# A nanobody against the purine hydroxylase delta subunit

The starting design is a nanobody whose CDR loops rest against the strands, helices and loops of a bacterial purine hydroxylase delta subunit, in its apoprotein form.

Target sequence: MNTSLNTFRLEMKVNGQLVSLDIPPTLRLIDVLRDELRLTGTKEGCGEGECGACSVLLDGKLVNSCLILAPQAHGKEVITIEGLAAQGELHILQKSFAEAGAIQCGFCTPGMILAAKALLDSNPCPTREEIALAISGNLCRCTGYVKIIEAIELAARRLREEKVQEAC

Starting nanobody: QVQLVESGGGLVQVGGSLRLSCVVSGSILSNYIMGWYRQAPGKRREMVADINIFGQARYAGSVKGRFTISRDNAKKTSYLQMNNVKPEDTGVYYCRLESRSSYWGQGTQVTVSS

Modelled complex:
Amino acid sequence: MNTSLNTFRLEMKVNGQLVSLDIPPTLRLIDVLRDELRLTGTKEGCGEGECGACSVLLDGKLVNSCLILAPQAHGKEVITIEGLAAQGELHILQKSFAEAGAIQCGFCTPGMILAAKALLDSNPCPTREEIALAISGNLCRCTGYVKIIEAIELAARRLREEKVQEAC
Amino acid sequence: QVQLVESGGGLVQVGGSLRLSCVVSGSILSNYIMGWYRQAPGKRREMVADINIFGQARYAGSVKGRFTISRDNAKKTSYLQMNNVKPEDTGVYYCRLESRSSYWGQGTQVTVSS
């Protein structure tokens, strides 16, 4: 037992599910999500925080999971792309990305959708400039950003309609 | 101590259905994978299906589309629904729980008759 005893008891909520596991304290959050929990919707591109492919929500805030040590998520809630679906139905953002043609290879899509979710949770009526700033940390080599911005605008409108919010 | 108790095995006709259950008792961290393995006489034990705490399942190619694994985290139970069974599905079915360590049940016999 001694030869690998440098472990941390990580307790966090992931996609609504309480998770408890023992990990090396040097694991990154992305390593736990992908390797320990088999939640592979979170992608790693650069590993340096430059591309945003590894984006997740940590207590509602967009973070690069490749730059977060797993113990930093202790006692907090992580939302990955897998956690946006409810009871087998896709989130409005996921549907809107598909309908606007914002998905090509799909590698950047999970990070983009979560960046958009973080934006729309706090700003239900974003301008195009605000959308562009919100996704500025997410690189996509497969799509033009115009379609991604259009997808986010479509999702924002639909979310406002669902909540019976006033027009912007 | 962690213990796994399988139930639901028995005789089933070709094309029929059977549901296996595996109940976990004892203290264990919440992040664990539940699995079903099987072993026919004279063959190696092979993976049939597994499922993580989020409900994401994996299947062996030979059972995909016919078997369904599920789990109830509150009851610490996994289920293997076996549909359209074939003679090749005959064997002893073992429940496996994988976390930091692997735990195995005693096995339950499934026999597919024509």

Numbering is sequential along each chain, not by antibody convention. All structures and binding effects here are computational estimates that experiments would have to confirm.

In CDR1, Leu29, Ser30 and Asn31 lie along the target strand around Ser20. In CDR2, Phe54 sits in a largely hydrophobic patch formed by target Val14, Gln17, Val19, Leu37 and Leu39, while Asp50 forms a salt bridge with target Arg38. CDR3's Arg100 pairs with target Asp22. Each step makes replacements in the current lead, initially this design, and is compared with it.

## Step 1: Asp50 to Asn, Phe54 to Lys

These replacements are predicted to weaken binding sharply. The variant has no reliable placement, so any explanation rests on the old contacts. Asn50 lacks the charge that pairs with target Arg38, and Lys54 brings a charge to the hydrophobic patch. Either could be costly.

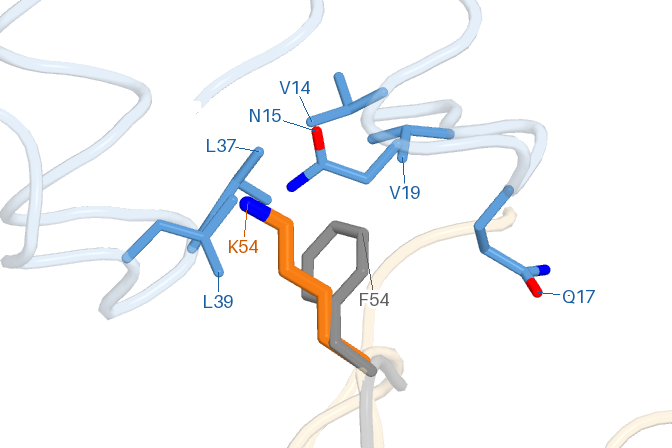
Phe54 to Lys, overlaid on the earlier pose near target Val14, Val19 and Leu37, with the old side chain gray, the new orange and target residues blue. The close-ups each come from a single predicted structure, whose polar contacts are dashed; only those that persist from model to model count as bonds in the text.

## Step 2: Asn31 to Gln, Gln56 to Arg

This pair is predicted to impair binding, and the pose becomes uncertain. The longer Gln31 may fit poorly where Asn31 meets target Val19, Leu21 and Leu37. Gln56 only grazes the target, but arginine there could be repelled by target Arg38.

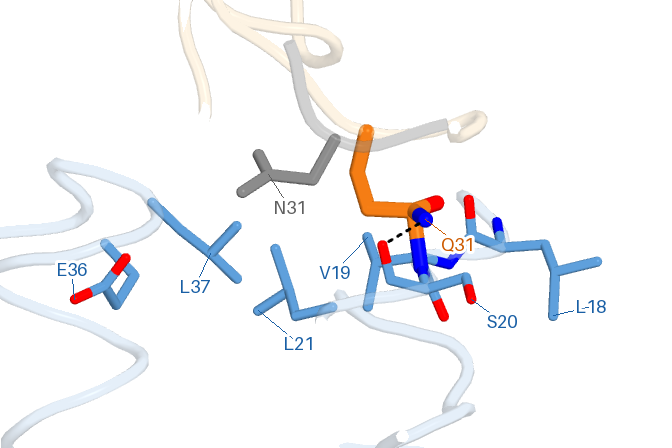
Asn31 to Gln, beside target Val19, Ser20, Leu21 and Leu37.

## Step 3: Leu29 to Met, Ile53 to Glu

Binding is predicted to weaken greatly, with no dependable pose. Leu29 rests on target Arg9, Ser20 and Leu21, and Ile53 on target Gln17. Trading these branched hydrophobic side chains for a flexible one and a charged one may loosen the packing.

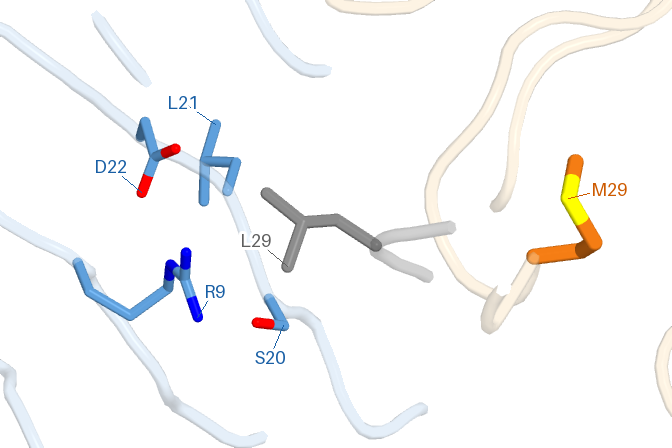
Leu29 to Met, overlaid on the earlier pose near target Arg9, Ser20 and Leu21.

## Step 4: Phe54 to Met, Gln56 to Lys

Together these are predicted to impair binding severely. The model cannot settle on a placement. Met54 remains hydrophobic but lacks a flat ring to cover the patch, and Lys56 adds positive charge near target Arg38.

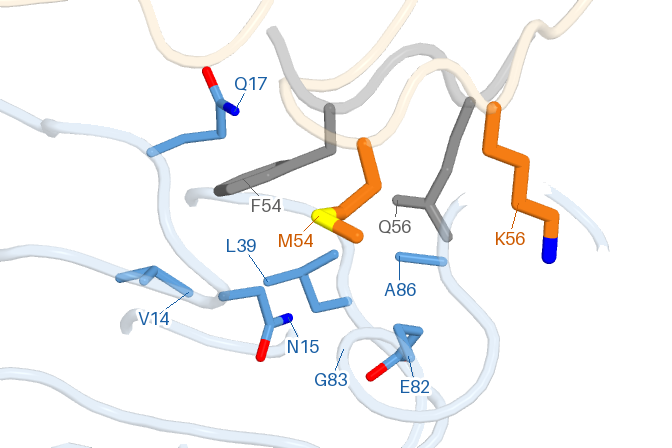
Phe54 to Met and Gln56 to Lys, with target Val14, Leu39 and Glu82.

## Step 5: Arg58 to Glu, Arg100 to Phe

The combination is predicted to weaken binding substantially and leaves the pose unresolved. Glu58 could relieve the repulsion between Arg58 and target Arg38, but may sacrifice their packing. Phe100 cannot keep the salt bridge to target Asp22.

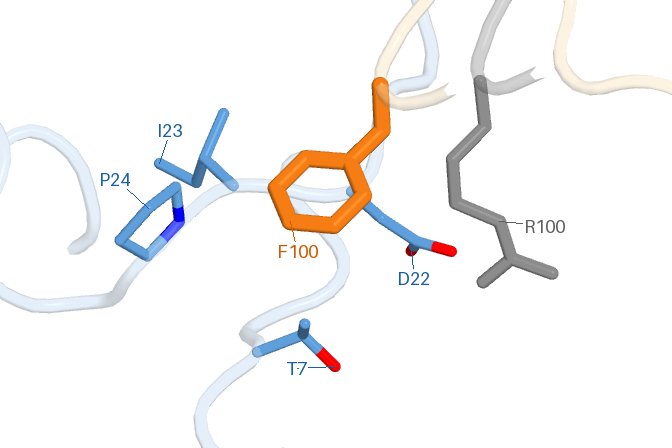
Arg100 to Phe, near target Asp22, Ile23 and Pro24.

## Step 6: Ser30 to Ile, Phe54 to Leu

Here binding is predicted to weaken markedly, without a trustworthy pose. Ser30 hydrogen-bonds to the backbone of target Leu18 and Ser20, which an isoleucine side chain cannot do. Leu54 is smaller than phenylalanine and may underfill the patch.

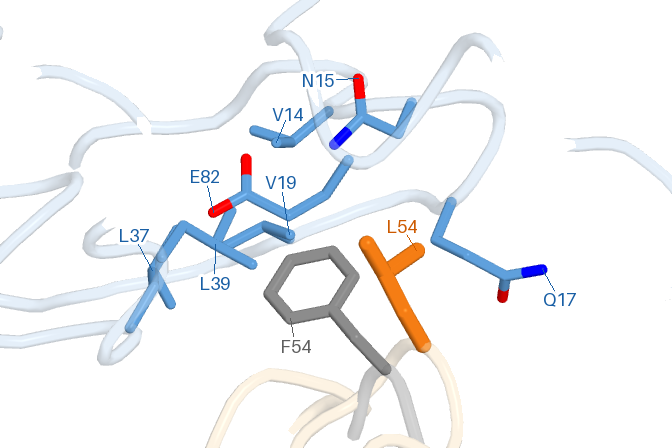
Phe54 to Leu, among target Val14, Val19, Leu37 and Leu39.

## Step 7: Asp50 to Tyr, Phe54 to Lys

These replacements are predicted to impair binding heavily. Placement is again unreliable. As in step 1, the acid facing target Arg38 and the ring in the patch disappear together, so their costs cannot be separated.

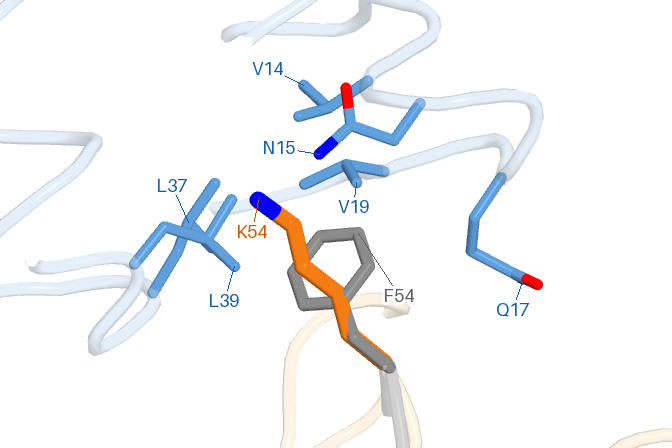
Phe54 to Lys, overlaid on the earlier pose near target Val14, Leu37 and Leu39.

## Step 8: Ser30 to Tyr, Phe54 to Trp

This pair is predicted to improve binding, and the variant becomes the current lead. Trp54 keeps phenylalanine's contacts, reaches target Asn15 and hydrogen-bonds to the backbone of target Val14. A broad ring that also donates a hydrogen bond plausibly suits this polar-edged patch. Tyr30 exchanges serine's hydrogen bonds for packing on target Val19 and Ser20, and may share the credit.

The nanobody also shifts. Leu29 lifts off, Tyr32 meets target Leu37, and Asn52 gains a hydrogen bond to the backbone of target Arg38.

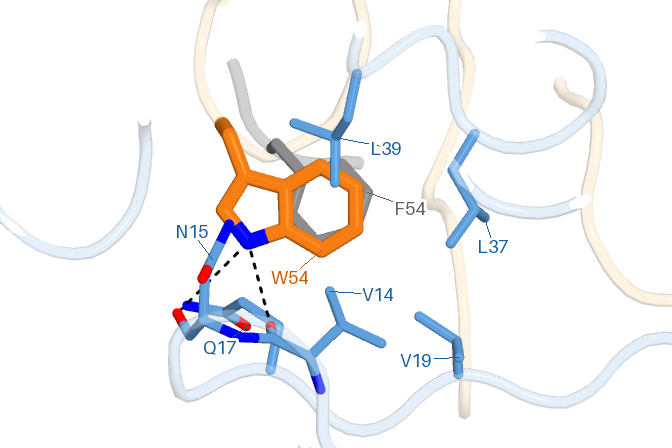
Phe54 to Trp, among target Val14, Asn15, Val19, Leu37 and Leu39.

## Step 9: Ser99 to Arg, Arg100 to Gln

The two replacements are predicted to strengthen binding and are carried forward. Ser99 has no lasting contact, whereas Arg99 lies against target Glu36 and forms a salt bridge with it. In the shifted lead, Arg100 sits near the like-charged target Arg9; neutral Gln100 removes that proximity without gaining a stable contact. Moving the charge along the loop probably gives it a better partner.

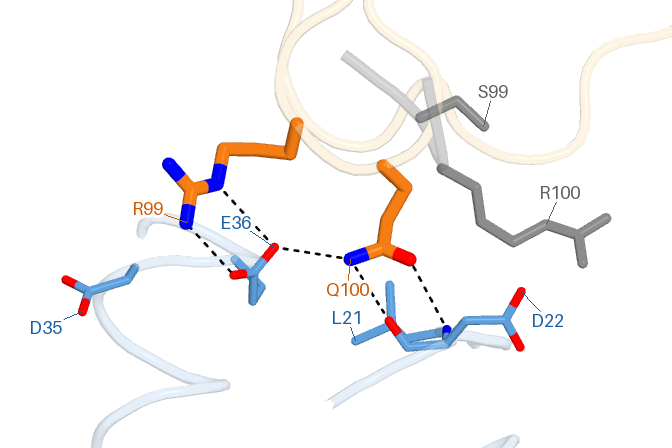
Ser99 to Arg and Arg100 to Gln, with the old binder overlaid on the new pose near target Asp22 and Glu36.

## Step 10: Tyr32 to Thr, Asn52 to Trp

Binding is predicted to weaken drastically, and no convincing pose emerges. Tyr32 covers target Val19, Leu21 and Leu37 and hydrogen-bonds to the backbone of target Ser20, a span probably beyond threonine. Bulky Trp52 is unlikely to reproduce Asn52's hydrogen bonds to the backbone of target Leu37 and Arg38.

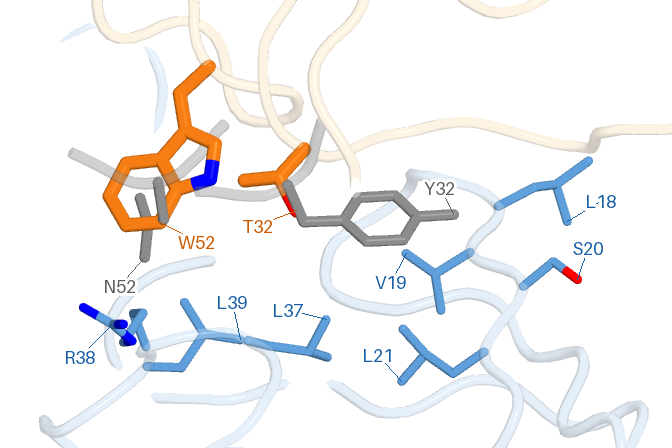
Tyr32 to Thr and Asn52 to Trp, with target Ser20, Leu21, Leu37 and Arg38.

## Step 11: Tyr30 to Asp, Arg99 to Tyr

These changes are predicted to impair binding. Tyr30, which now leans on target Leu21, gives way to an aspartate that only skims the strand. Tyr99 loses the salt bridge to target Glu36, and Ile33 and Arg58 lose some packing. A new salt bridge from binder Glu98 to target Arg38 apparently cannot compensate.

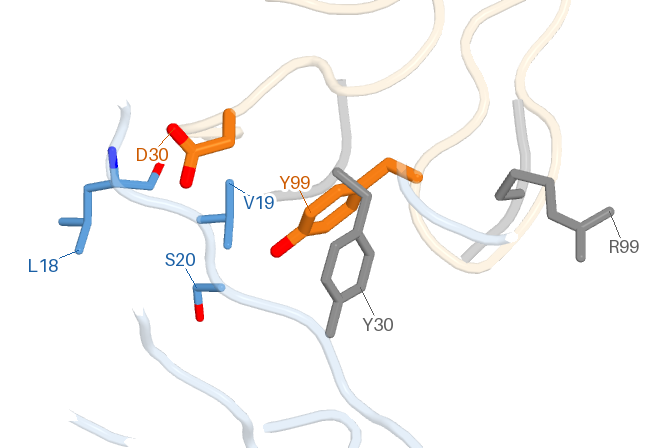
Tyr30 to Asp and Arg99 to Tyr, with the old binder overlaid on the new pose near target Leu18, Val19 and Ser20.

## Step 12: Tyr30 to Ser, Ile33 to Ala

The smaller side chains are predicted to weaken binding. Ser30 loses hold of target Leu21, and Ala33 only brushes target Arg38, where isoleucine covers both it and Leu37. The nanobody moves and Tyr32 loses much of its grip, suggesting that this bulk helps seat CDR1. Asn31 reaches target Leu21 and Glu98 pairs with target Arg38, seemingly too little in return.

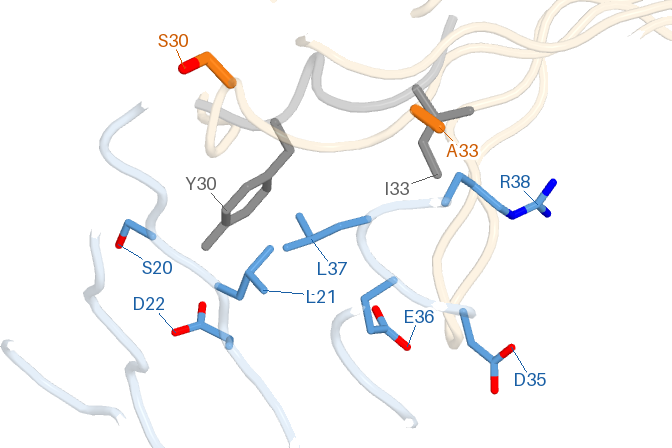
Tyr30 to Ser and Ile33 to Ala, with target Leu21, Leu37 and Arg38.

## Step 13: Tyr30 to Met, Arg58 to His

This combination is predicted to impair binding greatly. Neither new side chain stays in contact, so packing on target Leu21 and Arg38 is lost. Tyr32 also leaves target Val19, and Trp54 loses a hydrogen bond to the backbone of target Asn15. These losses may outweigh any relief of charge repulsion at position 58.

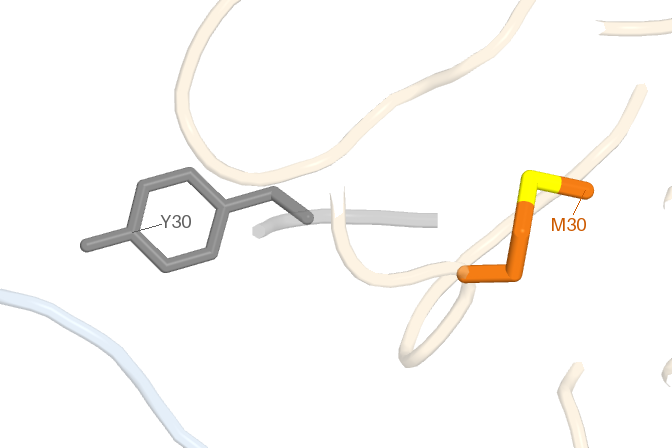
Tyr30 to Met, with the old binder overlaid on the new pose and no target residue close enough to draw.

## Step 14: Gln56 to Lys, Arg58 to Trp

Binding is predicted to weaken steeply, leaving the pose in doubt. Gln56 rests on target Glu82. Lysine might pair with that acid, but target Arg38 is also nearby, and Trp58 may crowd it.

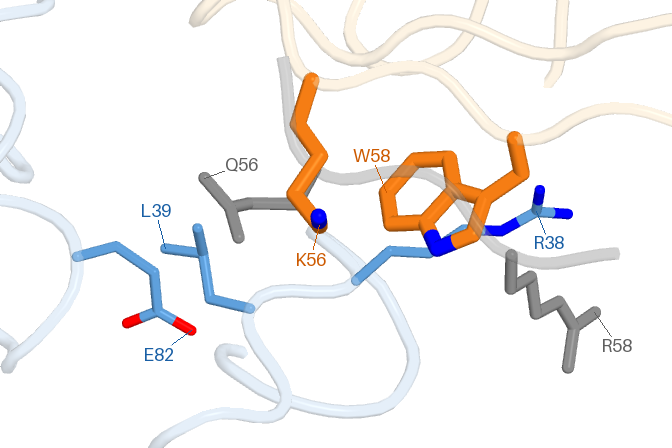
Gln56 to Lys and Arg58 to Trp, near target Arg38, Leu39 and Glu82.

## Step 15: Leu29 to Ile, Asn31 to Asp

These replacements are predicted to improve binding and are kept. Neither position holds a steady target contact before or after, so direct contacts do not explain the gain. Elsewhere, Arg99 gains packing and a backbone hydrogen bond with target Asp35, while Tyr30 leaves target Leu21. An indirect effect on loop shape is possible.

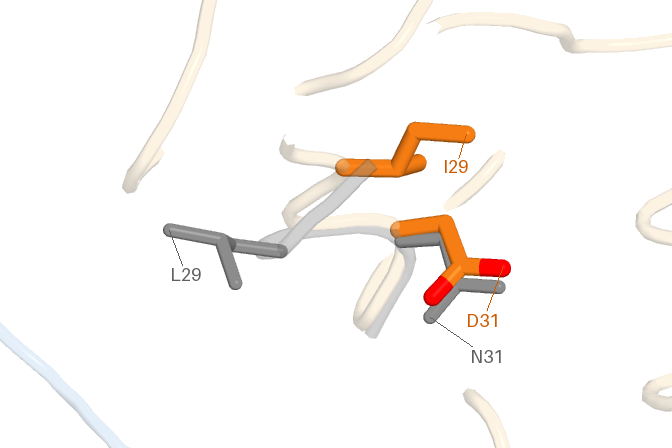
Leu29 to Ile and Asn31 to Asp, with no target residue close enough to draw.

## The resulting design

The best design combines steps 8, 9 and 15, carrying Ile29, Tyr30, Asp31, Trp54, Arg99 and Gln100. It is predicted to bind far better than the start, with moderate confidence in the modelled interface.

Final nanobody: QVQLVESGGGLVQVGGSLRLSCVVSGSIIYDYIMGWYRQAPGKRREMVADINIWGQARYAGSVKGRFTISRDNAKKTSYLQMNNVKPEDTGVYYCRLERQSSYWGQGTQVTVSS

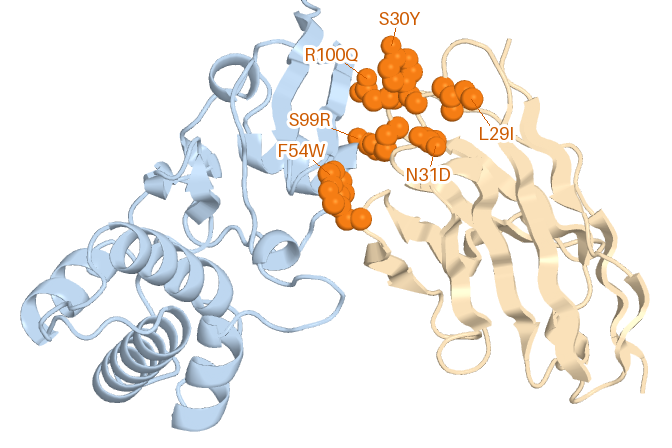
The final complex, with the target pale blue, the binder pale orange and side chains that differ from the start as orange spheres.

## What the target wants

Replacements come in pairs throughout, so single-position preferences are inferences. The predictions favor a large aromatic at binder position 54, particularly tryptophan, over the target patch around Val14, Val19, Leu37 and Leu39. Tyr32 and Ile33 extend the hydrophobic cover, while compact, polar Asn52 bonds to the target backbone. Ile53 and Gln56 rest on target Gln17 and Glu82.

Complementary charges are favored too: binder Asp50 and Glu98 face target Arg38, and binder Arg99 faces target Glu36. Neutral Gln100 finally lies on target Leu21 and hydrogen-bonds to Glu36 and the Asp22 backbone.

The predictions argue against nonaromatic residues at 54, positive charge at 56, losing the acid at 50, shrinking 32 or 33, and bulk at 52. Tyr30 and Arg58 also merit caution: every variant replacing either fares worse, although Tyr30 ends without a steady contact and Arg58 sits beside a like charge.